A phenylalanine in a loop near the N-terminus stood out among the aliphatic side chains of the site on the target, peptidase M15 from Synergistaceae (possibly a single domain of it). The binder was a nanobody. All structures and binding changes were predicted computationally, and none was confirmed by measurement.

Target sequence: MRLNDFQITPNFNLREFQCPCCHAVVLHRRLAAAMQRLRGLCACPLVVTSGYRCAPHNAAVGGAANSFHRRGLAADVAVPAGSQSLFREMAKEAGFARTIAYPERSFVHLEVSDE

Starting nanobody: QVQLQESGGGVVGPGGSLRLACAFSGRTSSILVVAWFRQTPGEERDFVAAIRWSGSSTSYGDFVEGRFTITRDNAKNTVNLQMNFLKPEDTADYYCAAIAYDSSGVLERYWGQGTQVTVSS

Co-folded model of the target and the binder:
Amino acid sequence: MRLNDFQITPNFNLREFQCPCCHAVVLHRRLAAAMQRLRGLCACPLVVTSGYRCAPHNAAVGGAANSFHRRGLAADVAVPAGSQSLFREMAKEAGFARTIAYPERSFVHLEVSDE
Amino acid sequence: QVQLQESGGGVVGPGGSLRLACAFSGRTSSILVVAWFRQTPGEERDFVAAIRWSGSSTSYGDFVEGRFTITRDNAKNTVNLQMNFLKPEDTADYYCAAIAYDSSGVLERYWGQGTQVTVSS
Repeated sequence: MRLNDFQITPNFNLREFQCPCCHAVVLHRRLAAAMQRLRGLCACPLVVTSGYRCAPHNAAVGGAANSFHRRGLAADVAVPAGSQSLFREMAKEAGFARTIAYPERSFVHLEVSDE
Repeated sequence: QVQLQESGGGVVGPGGSLRLACAFSGRTSSILVVAWFRQTPGEERDFVAAIRWSGSSTSYGDFVEGRFTITRDNAKNTVNLQMNFLKPEDTADYYCAAIAYDSSGVLERYWGQGTQVTVSS
């Protein structure tokens, strides 16, 4: 909980990426860098709704066993449905390899490559 | 890999000062952030202060209330925590940690052994 309460990039605190059930965190440098670039492109605060997921939490939310959230390579960001198309264009510019829109749940899933 | 050693702990009266140092050796080029944490028995470690390895920014836990200062000394390859106006509730084991990406690019936390700070009458 407080163990992760510090800035890992200029605009992101490490705690924003922690698992909500156990507060553990796994974070890959490519995800951190891409999130920071995306923050710069959007010029507004980003709300991370899901970062790292521990094995029990990932299973509980229906995540795949090999989910990139398990590896610190994925983040879900709150984005209103009407803004998701533009947001995904900015995410591609920031270097995310894959994005998935969830307009009815008002978030976008972002992944960086595992290479 | 990075290796860390804390020093500077001890016993001091209320209102006193101590200066902790964290010395780094081994593979220091991958360090992103250095942080100080503290722990009392039976509790989780609490964030005290952090400095980016570049020296560009610092942050502090709320309970610090302006009393502590974290700095980096490039010449000595150390990070220091100046602690002023110490209170009995500051009594704890103090740990430095290097936050660095490992060879796979995953963020890891490398801990020192700790140094005890005791604030007592």

Numbering runs sequentially along each chain, and all mutations were in the binder. Initially, binder Val33, Phe47 and Ile99 packed against that phenylalanine, target Phe6. Framework Phe37 and Trp111 covered target Leu3, while CDR3 ran alongside target Leu27, His28 and the helical Arg29.

With Arg52 to Val in CDR2, and Gly105 to Tyr, Val106 to Ser and Leu107 to Tyr in CDR3, predicted affinity fell sharply from the start. No reliable complex emerged. Gly105 and Leu107 had formed backbone hydrogen bonds with target Arg29 and Leu27, a close pairing that the tyrosines may have crowded.

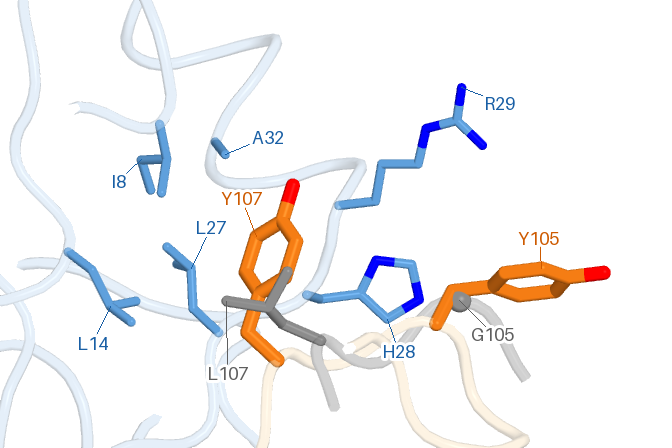
Leu107 to Tyr and Gly105 to Tyr near target Leu14, Leu27 and Arg29, with old side chains gray, new ones orange and target residues blue. Throughout, dashed lines are the polar contacts of just the one model drawn; the discussion ignores those that don't recur across predictions.

Leu32 to Gly (CDR1), Ala50 to Tyr and Ser59 to Gly (CDR2), and Ile99 to Pro (CDR3) left the predicted hold far looser. The binder docked differently: position 32 lost target Ile8, and positions 50 and 99 left Phe6 for target Gly40, Ala43 and Met90.

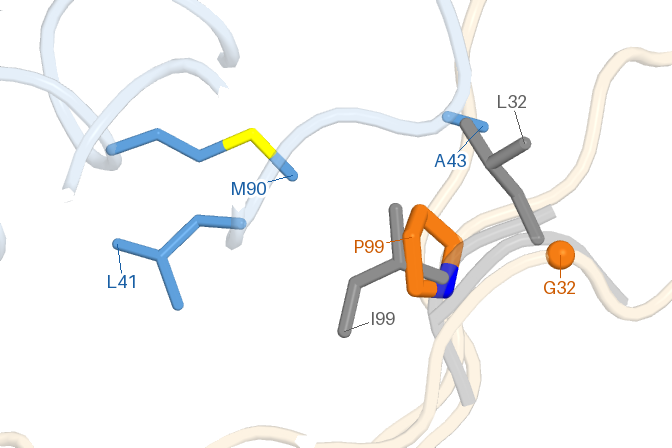
Ile99 to Pro and Leu32 to Gly with target Leu41, Ala43 and Met90, the old binder superimposed on the new pose.

Introducing Val33 to Ile (CDR1) and Tyr101 to Leu (CDR3) gave a large decline in predicted binding. The original residues had rested on target Phe6 and Arg29, respectively, and the mutant had no dependable pose.

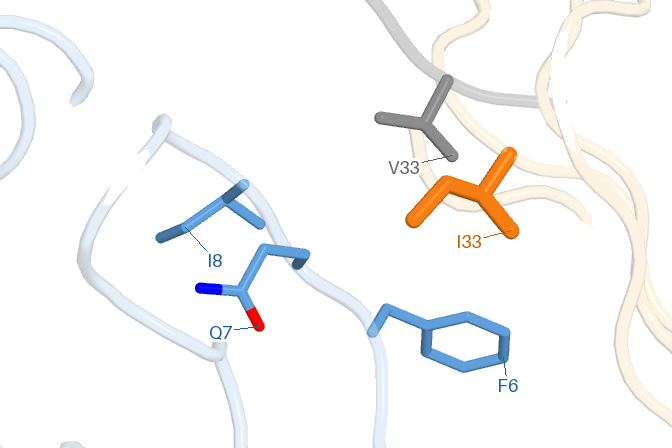
Val33 to Ile beside target Phe6, Gln7 and Ile8.

For the binder carrying Arg52 to Lys and Tyr101 to Leu, predicted association was strongly disfavored relative to the start. Its placement was again uncertain. Arg52 had hydrogen-bonded to the target Ile8 backbone, but the shared Tyr101 mutation suggested that losing the ring against Arg29 mattered.

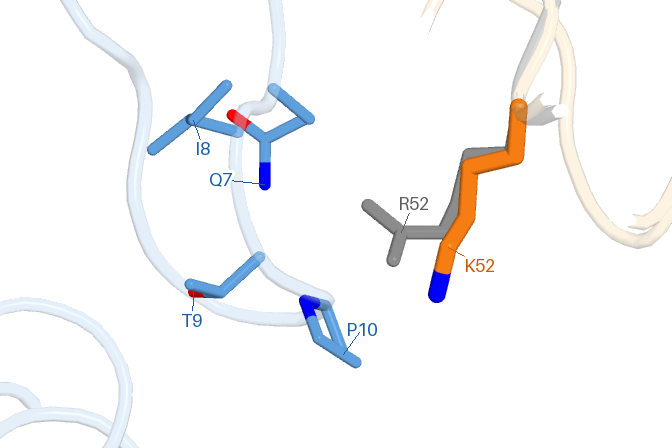
Arg52 to Lys near target Gln7 and Ile8, superimposed on the earlier pose.

The Val106 to Phe, Leu107 to Ile mutant had a tighter predicted grip and became the best design so far. Valine had only grazed the target, whereas the larger Phe106 lay against Val26 and His28, plausibly burying more surface. Ile107 gave up target Ile8 but kept Leu14, Leu27 and the backbone bond. Binder Ala35 gained Phe6, and Arg52 lost its bond to Ile8.

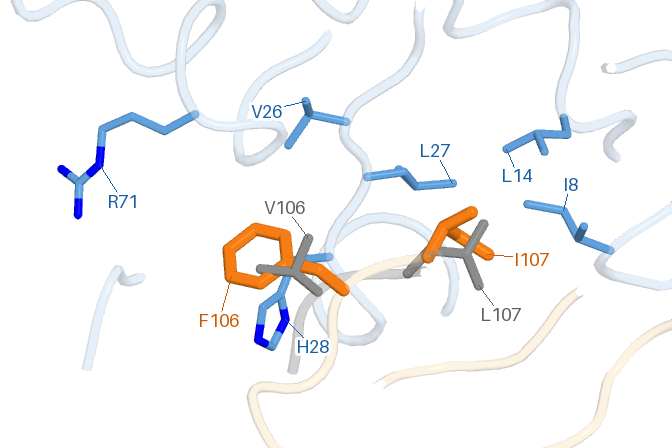
Leu107 to Ile and Val106 to Phe with target Leu14, Val26, Leu27 and His28.

When Ile99 to Tyr, Tyr101 to Trp, Gly105 to Asp and Arg109 to Ile were added in CDR3, predicted affinity rose, and all were retained. Tyr99 reached beyond target Phe6 to Leu3 and Leu14 and hydrogen-bonded to the Leu3 backbone. The broader Trp101 ring spread from target Arg29 onto Leu27, His28 and Ala32. Asp105 kept the backbone bond and formed a salt bridge with the positively charged Arg29. Ile109 still packed on Leu3, without arginine's hydrogen bonds to Leu3 and Asn4. Individual contributions could not be separated.

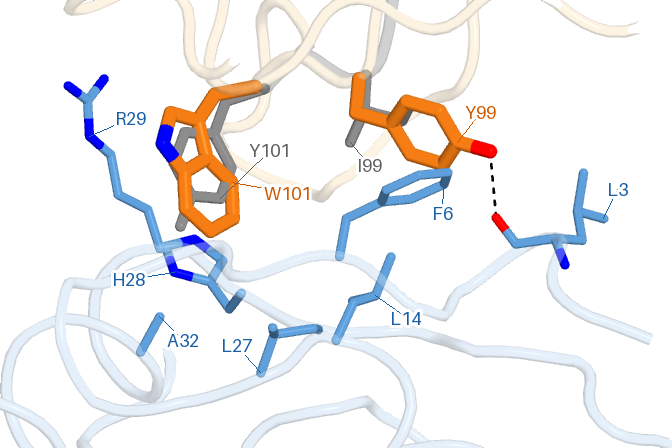
Tyr101 to Trp and Ile99 to Tyr with target Leu3, Phe6, Leu14 and Arg29.

Leu32 to Ile and Arg52 to His made the predicted hold tighter, giving a new best design so far. Position 32 still touched target Ile8, and histidine kept the Gln7 backbone bond that arginine had by then adopted, so the contacts did not explain the gain.

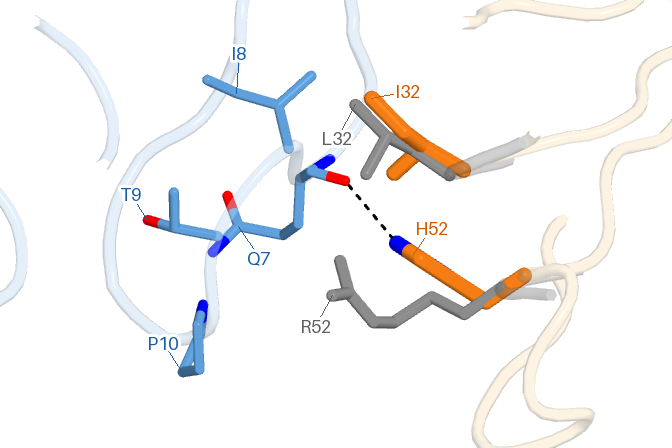
Arg52 to His and Leu32 to Ile beside target Gln7 and Ile8.

Introducing Ile32 to Leu and Tyr99 to Lys brought a decline in predicted binding. Leu32 shifted from target Ile8 to Phe6, which binder Phe47 and Ala50 no longer touched. Lys99 exchanged the Leu3 hydrogen bond for one to Asn4 and kept tyrosine's nonpolar neighbors, probably a poor setting for a charge.

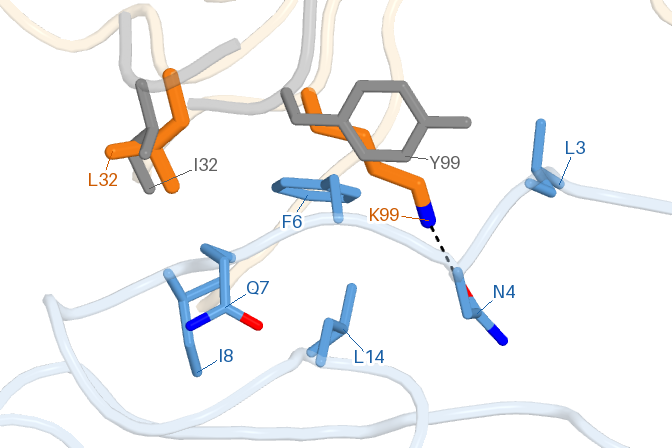
Tyr99 to Lys and Ile32 to Leu with target Leu3, Asn4, Phe6 and Ile8.

With Trp101 to Arg and Ile107 to Gln, predicted association was far less favorable than for the best design so far. No convincing complex formed. Arginine would have faced the like charge of target Arg29, and polar glutamine the hydrophobic Leu14 and Leu27.

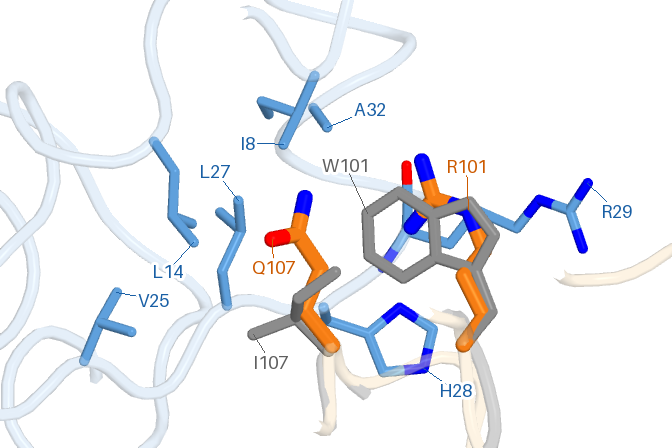
Ile107 to Gln and Trp101 to Arg near target Leu14, Leu27 and Arg29, superimposed on the earlier pose.

The mutant combining Ala35 to Val (CDR1) with Trp101 to Ile, Ser104 to Asn and Asp105 to Met (CDR3) had a much looser predicted grip. Val35 preserved the contact with target Phe6, and Asn104 the backbone bond to His28. However, Ile101 reached only Arg29, and neutral Met105 lost the salt bridge. Packing on target Leu3 and Ile8 also thinned.

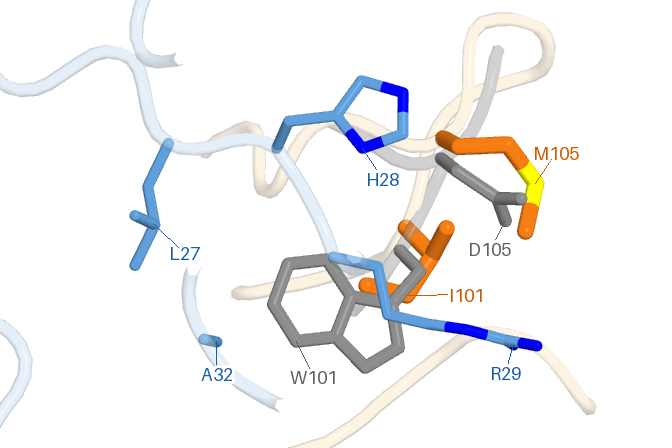
Asp105 to Met and Trp101 to Ile with target His28, Arg29 and Ala32.

When Ile107 to Val and Ile109 to Gly were introduced, predicted affinity dropped steeply. Val107 kept its contacts, but glycine had no side chain to cover target Leu3. Binder Tyr99 also stopped packing on Leu3 and Leu14, suggesting that these nonpolar residues supported one another.

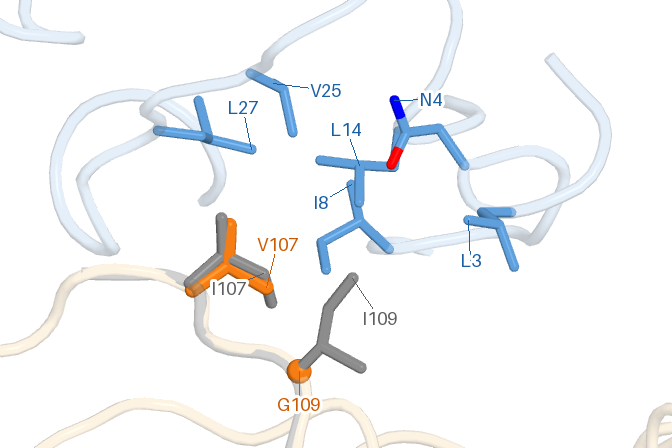
Ile107 to Val and Ile109 to Gly with target Leu3, Leu14 and Leu27.

Ser59 to Tyr, Trp101 to Ala, Asp105 to His and Ile107 to Val left the predicted hold far looser. The pose could not be established. Ser59 had merely brushed target Arg2, so removing both the ring and the negative charge beside Arg29 seemed the likelier cause.

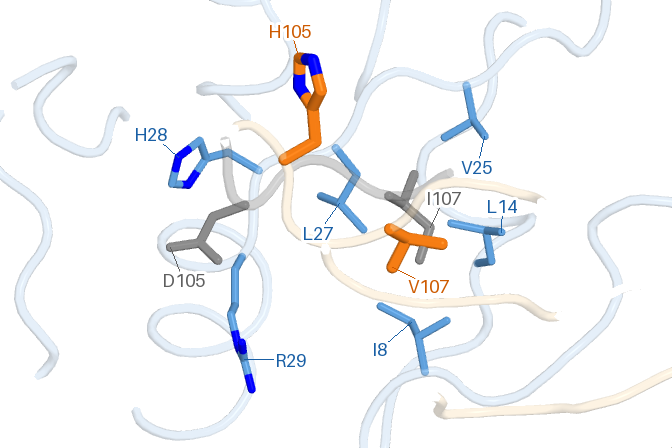
Asp105 to His and Ile107 to Val near target Leu27, His28 and Arg29, superimposed on the earlier pose.

Introducing Val33 to Ala, His52 to Ser, Trp101 to Tyr and Ile107 to Leu reduced predicted binding. The shorter Ala33 and Ser52 lost target Phe6 and Gln7, Tyr101 touched only Arg29, and Leu107 no longer packed on Leu27. A new contact between binder Phe37 and target Met1 apparently did not compensate.

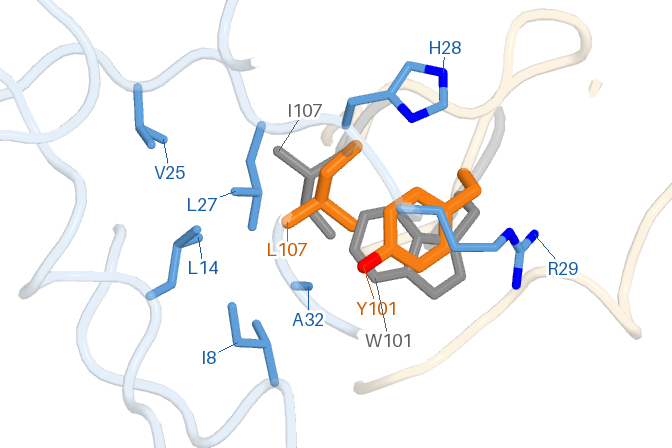
Trp101 to Tyr and Ile107 to Leu with target Leu14, Leu27 and Arg29.

For the binder carrying Tyr99 to Phe and Ile107 to Met, predicted association was disfavored relative to the best design so far. Phe99 packed as tyrosine had but, lacking the hydroxyl, lost the bond to target Leu3. Met107 traded Leu27 packing for Ile8, which binder Ile32 ceased to touch.

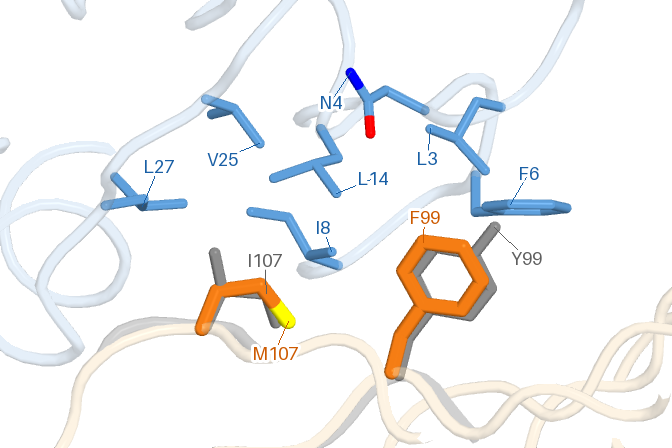
Tyr99 to Phe and Ile107 to Met with target Leu3, Phe6, Ile8 and Leu27.

The Val33 to Tyr, Trp101 to Asp mutant had a far looser predicted grip. It lacked a credible pose. Tyrosine may have been too large beside target Phe6, and aspartate, although complementary in charge to Arg29, could not supply tryptophan's broad surface.

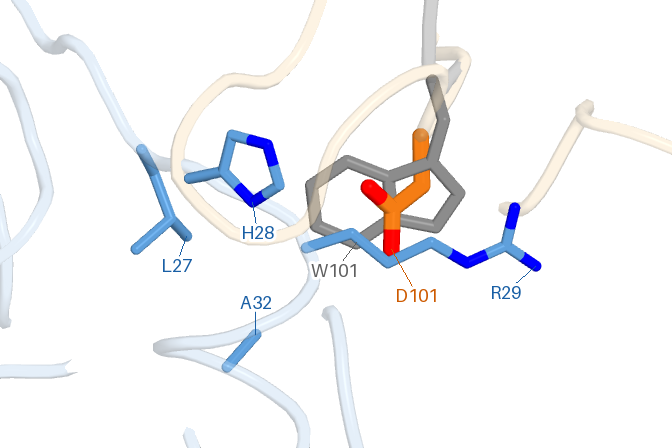
Trp101 to Asp near target Leu27, His28, Arg29 and Ala32, superimposed on the earlier pose.

With Tyr99 to His, Ser104 to Thr, Ile107 to Asp and Ile109 to Tyr, predicted affinity fell markedly. No well-defined complex was obtained. The mutations disturbed the cover over target Leu3 and would have placed a charge against Leu14 and Leu27, where shedding its water was likely costly.

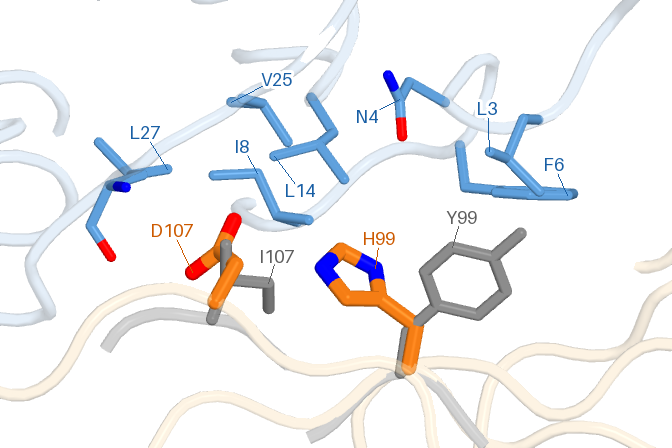
Tyr99 to His and Ile107 to Asp near target Leu3, Leu14 and Leu27, superimposed on the earlier pose.

Trp101 to Tyr and Phe106 to Thr loosened the predicted hold. Both smaller side chains covered less of the target: Tyr101 retained only Arg29, and Thr106 only Val26. Binder Tyr99 also lost its packing on Leu3.

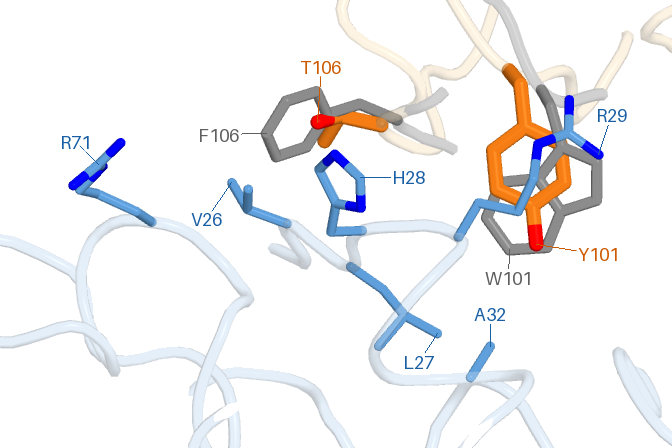
Trp101 to Tyr and Phe106 to Thr with target Val26, Leu27, His28 and Arg29.

The best design overall carried Leu32 to Ile, Arg52 to His, Ile99 to Tyr, Tyr101 to Trp, Gly105 to Asp, Val106 to Phe, Leu107 to Ile and Arg109 to Ile. It was predicted to bind far better than the start, with a confidently modelled interface.

Final sequence: QVQLQESGGGVVGPGGSLRLACAFSGRTSSIIVVAWFRQTPGEERDFVAAIHWSGSSTSYGDFVEGRFTITRDNAKNTVNLQMNFLKPEDTADYYCAAYAWDSSDFIEIYWGQGTQVTVSS

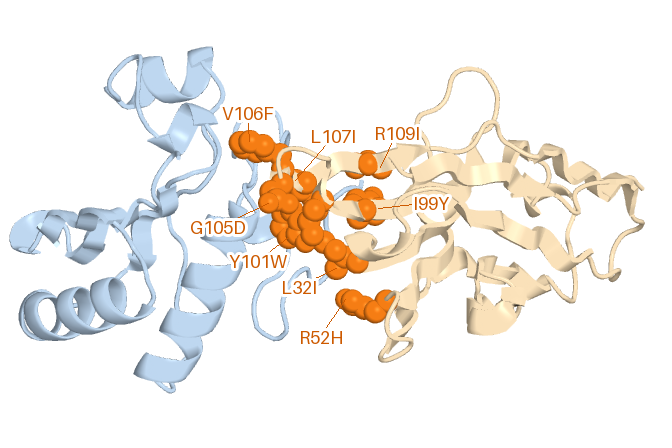
The final complex, with the target pale blue, the binder pale orange and side chains differing from the start as orange spheres.

The predictions favored a largely nonpolar interface centered on CDR3, although mutations were tested only in combination. Around target Leu3, Phe6 and Leu14, they favored Tyr99, which both packed and hydrogen-bonded, supported by compact Val33 and Ala35, hydrophobic Ile109 and the framework aromatics. Along target Val26 to Arg29, they favored large rings at binder positions 101 and 106, an acidic residue at 105, isoleucine at 107, and intact backbone bonds from 104, 105 and 107. Binder Ile32 and His52 suited the edge at target Ile8 and Gln7. The predictions argued against shrinking the rings, placing charged or polar groups against the target's leucines, stripping the side chain from 109, or bringing a positive charge toward Arg29.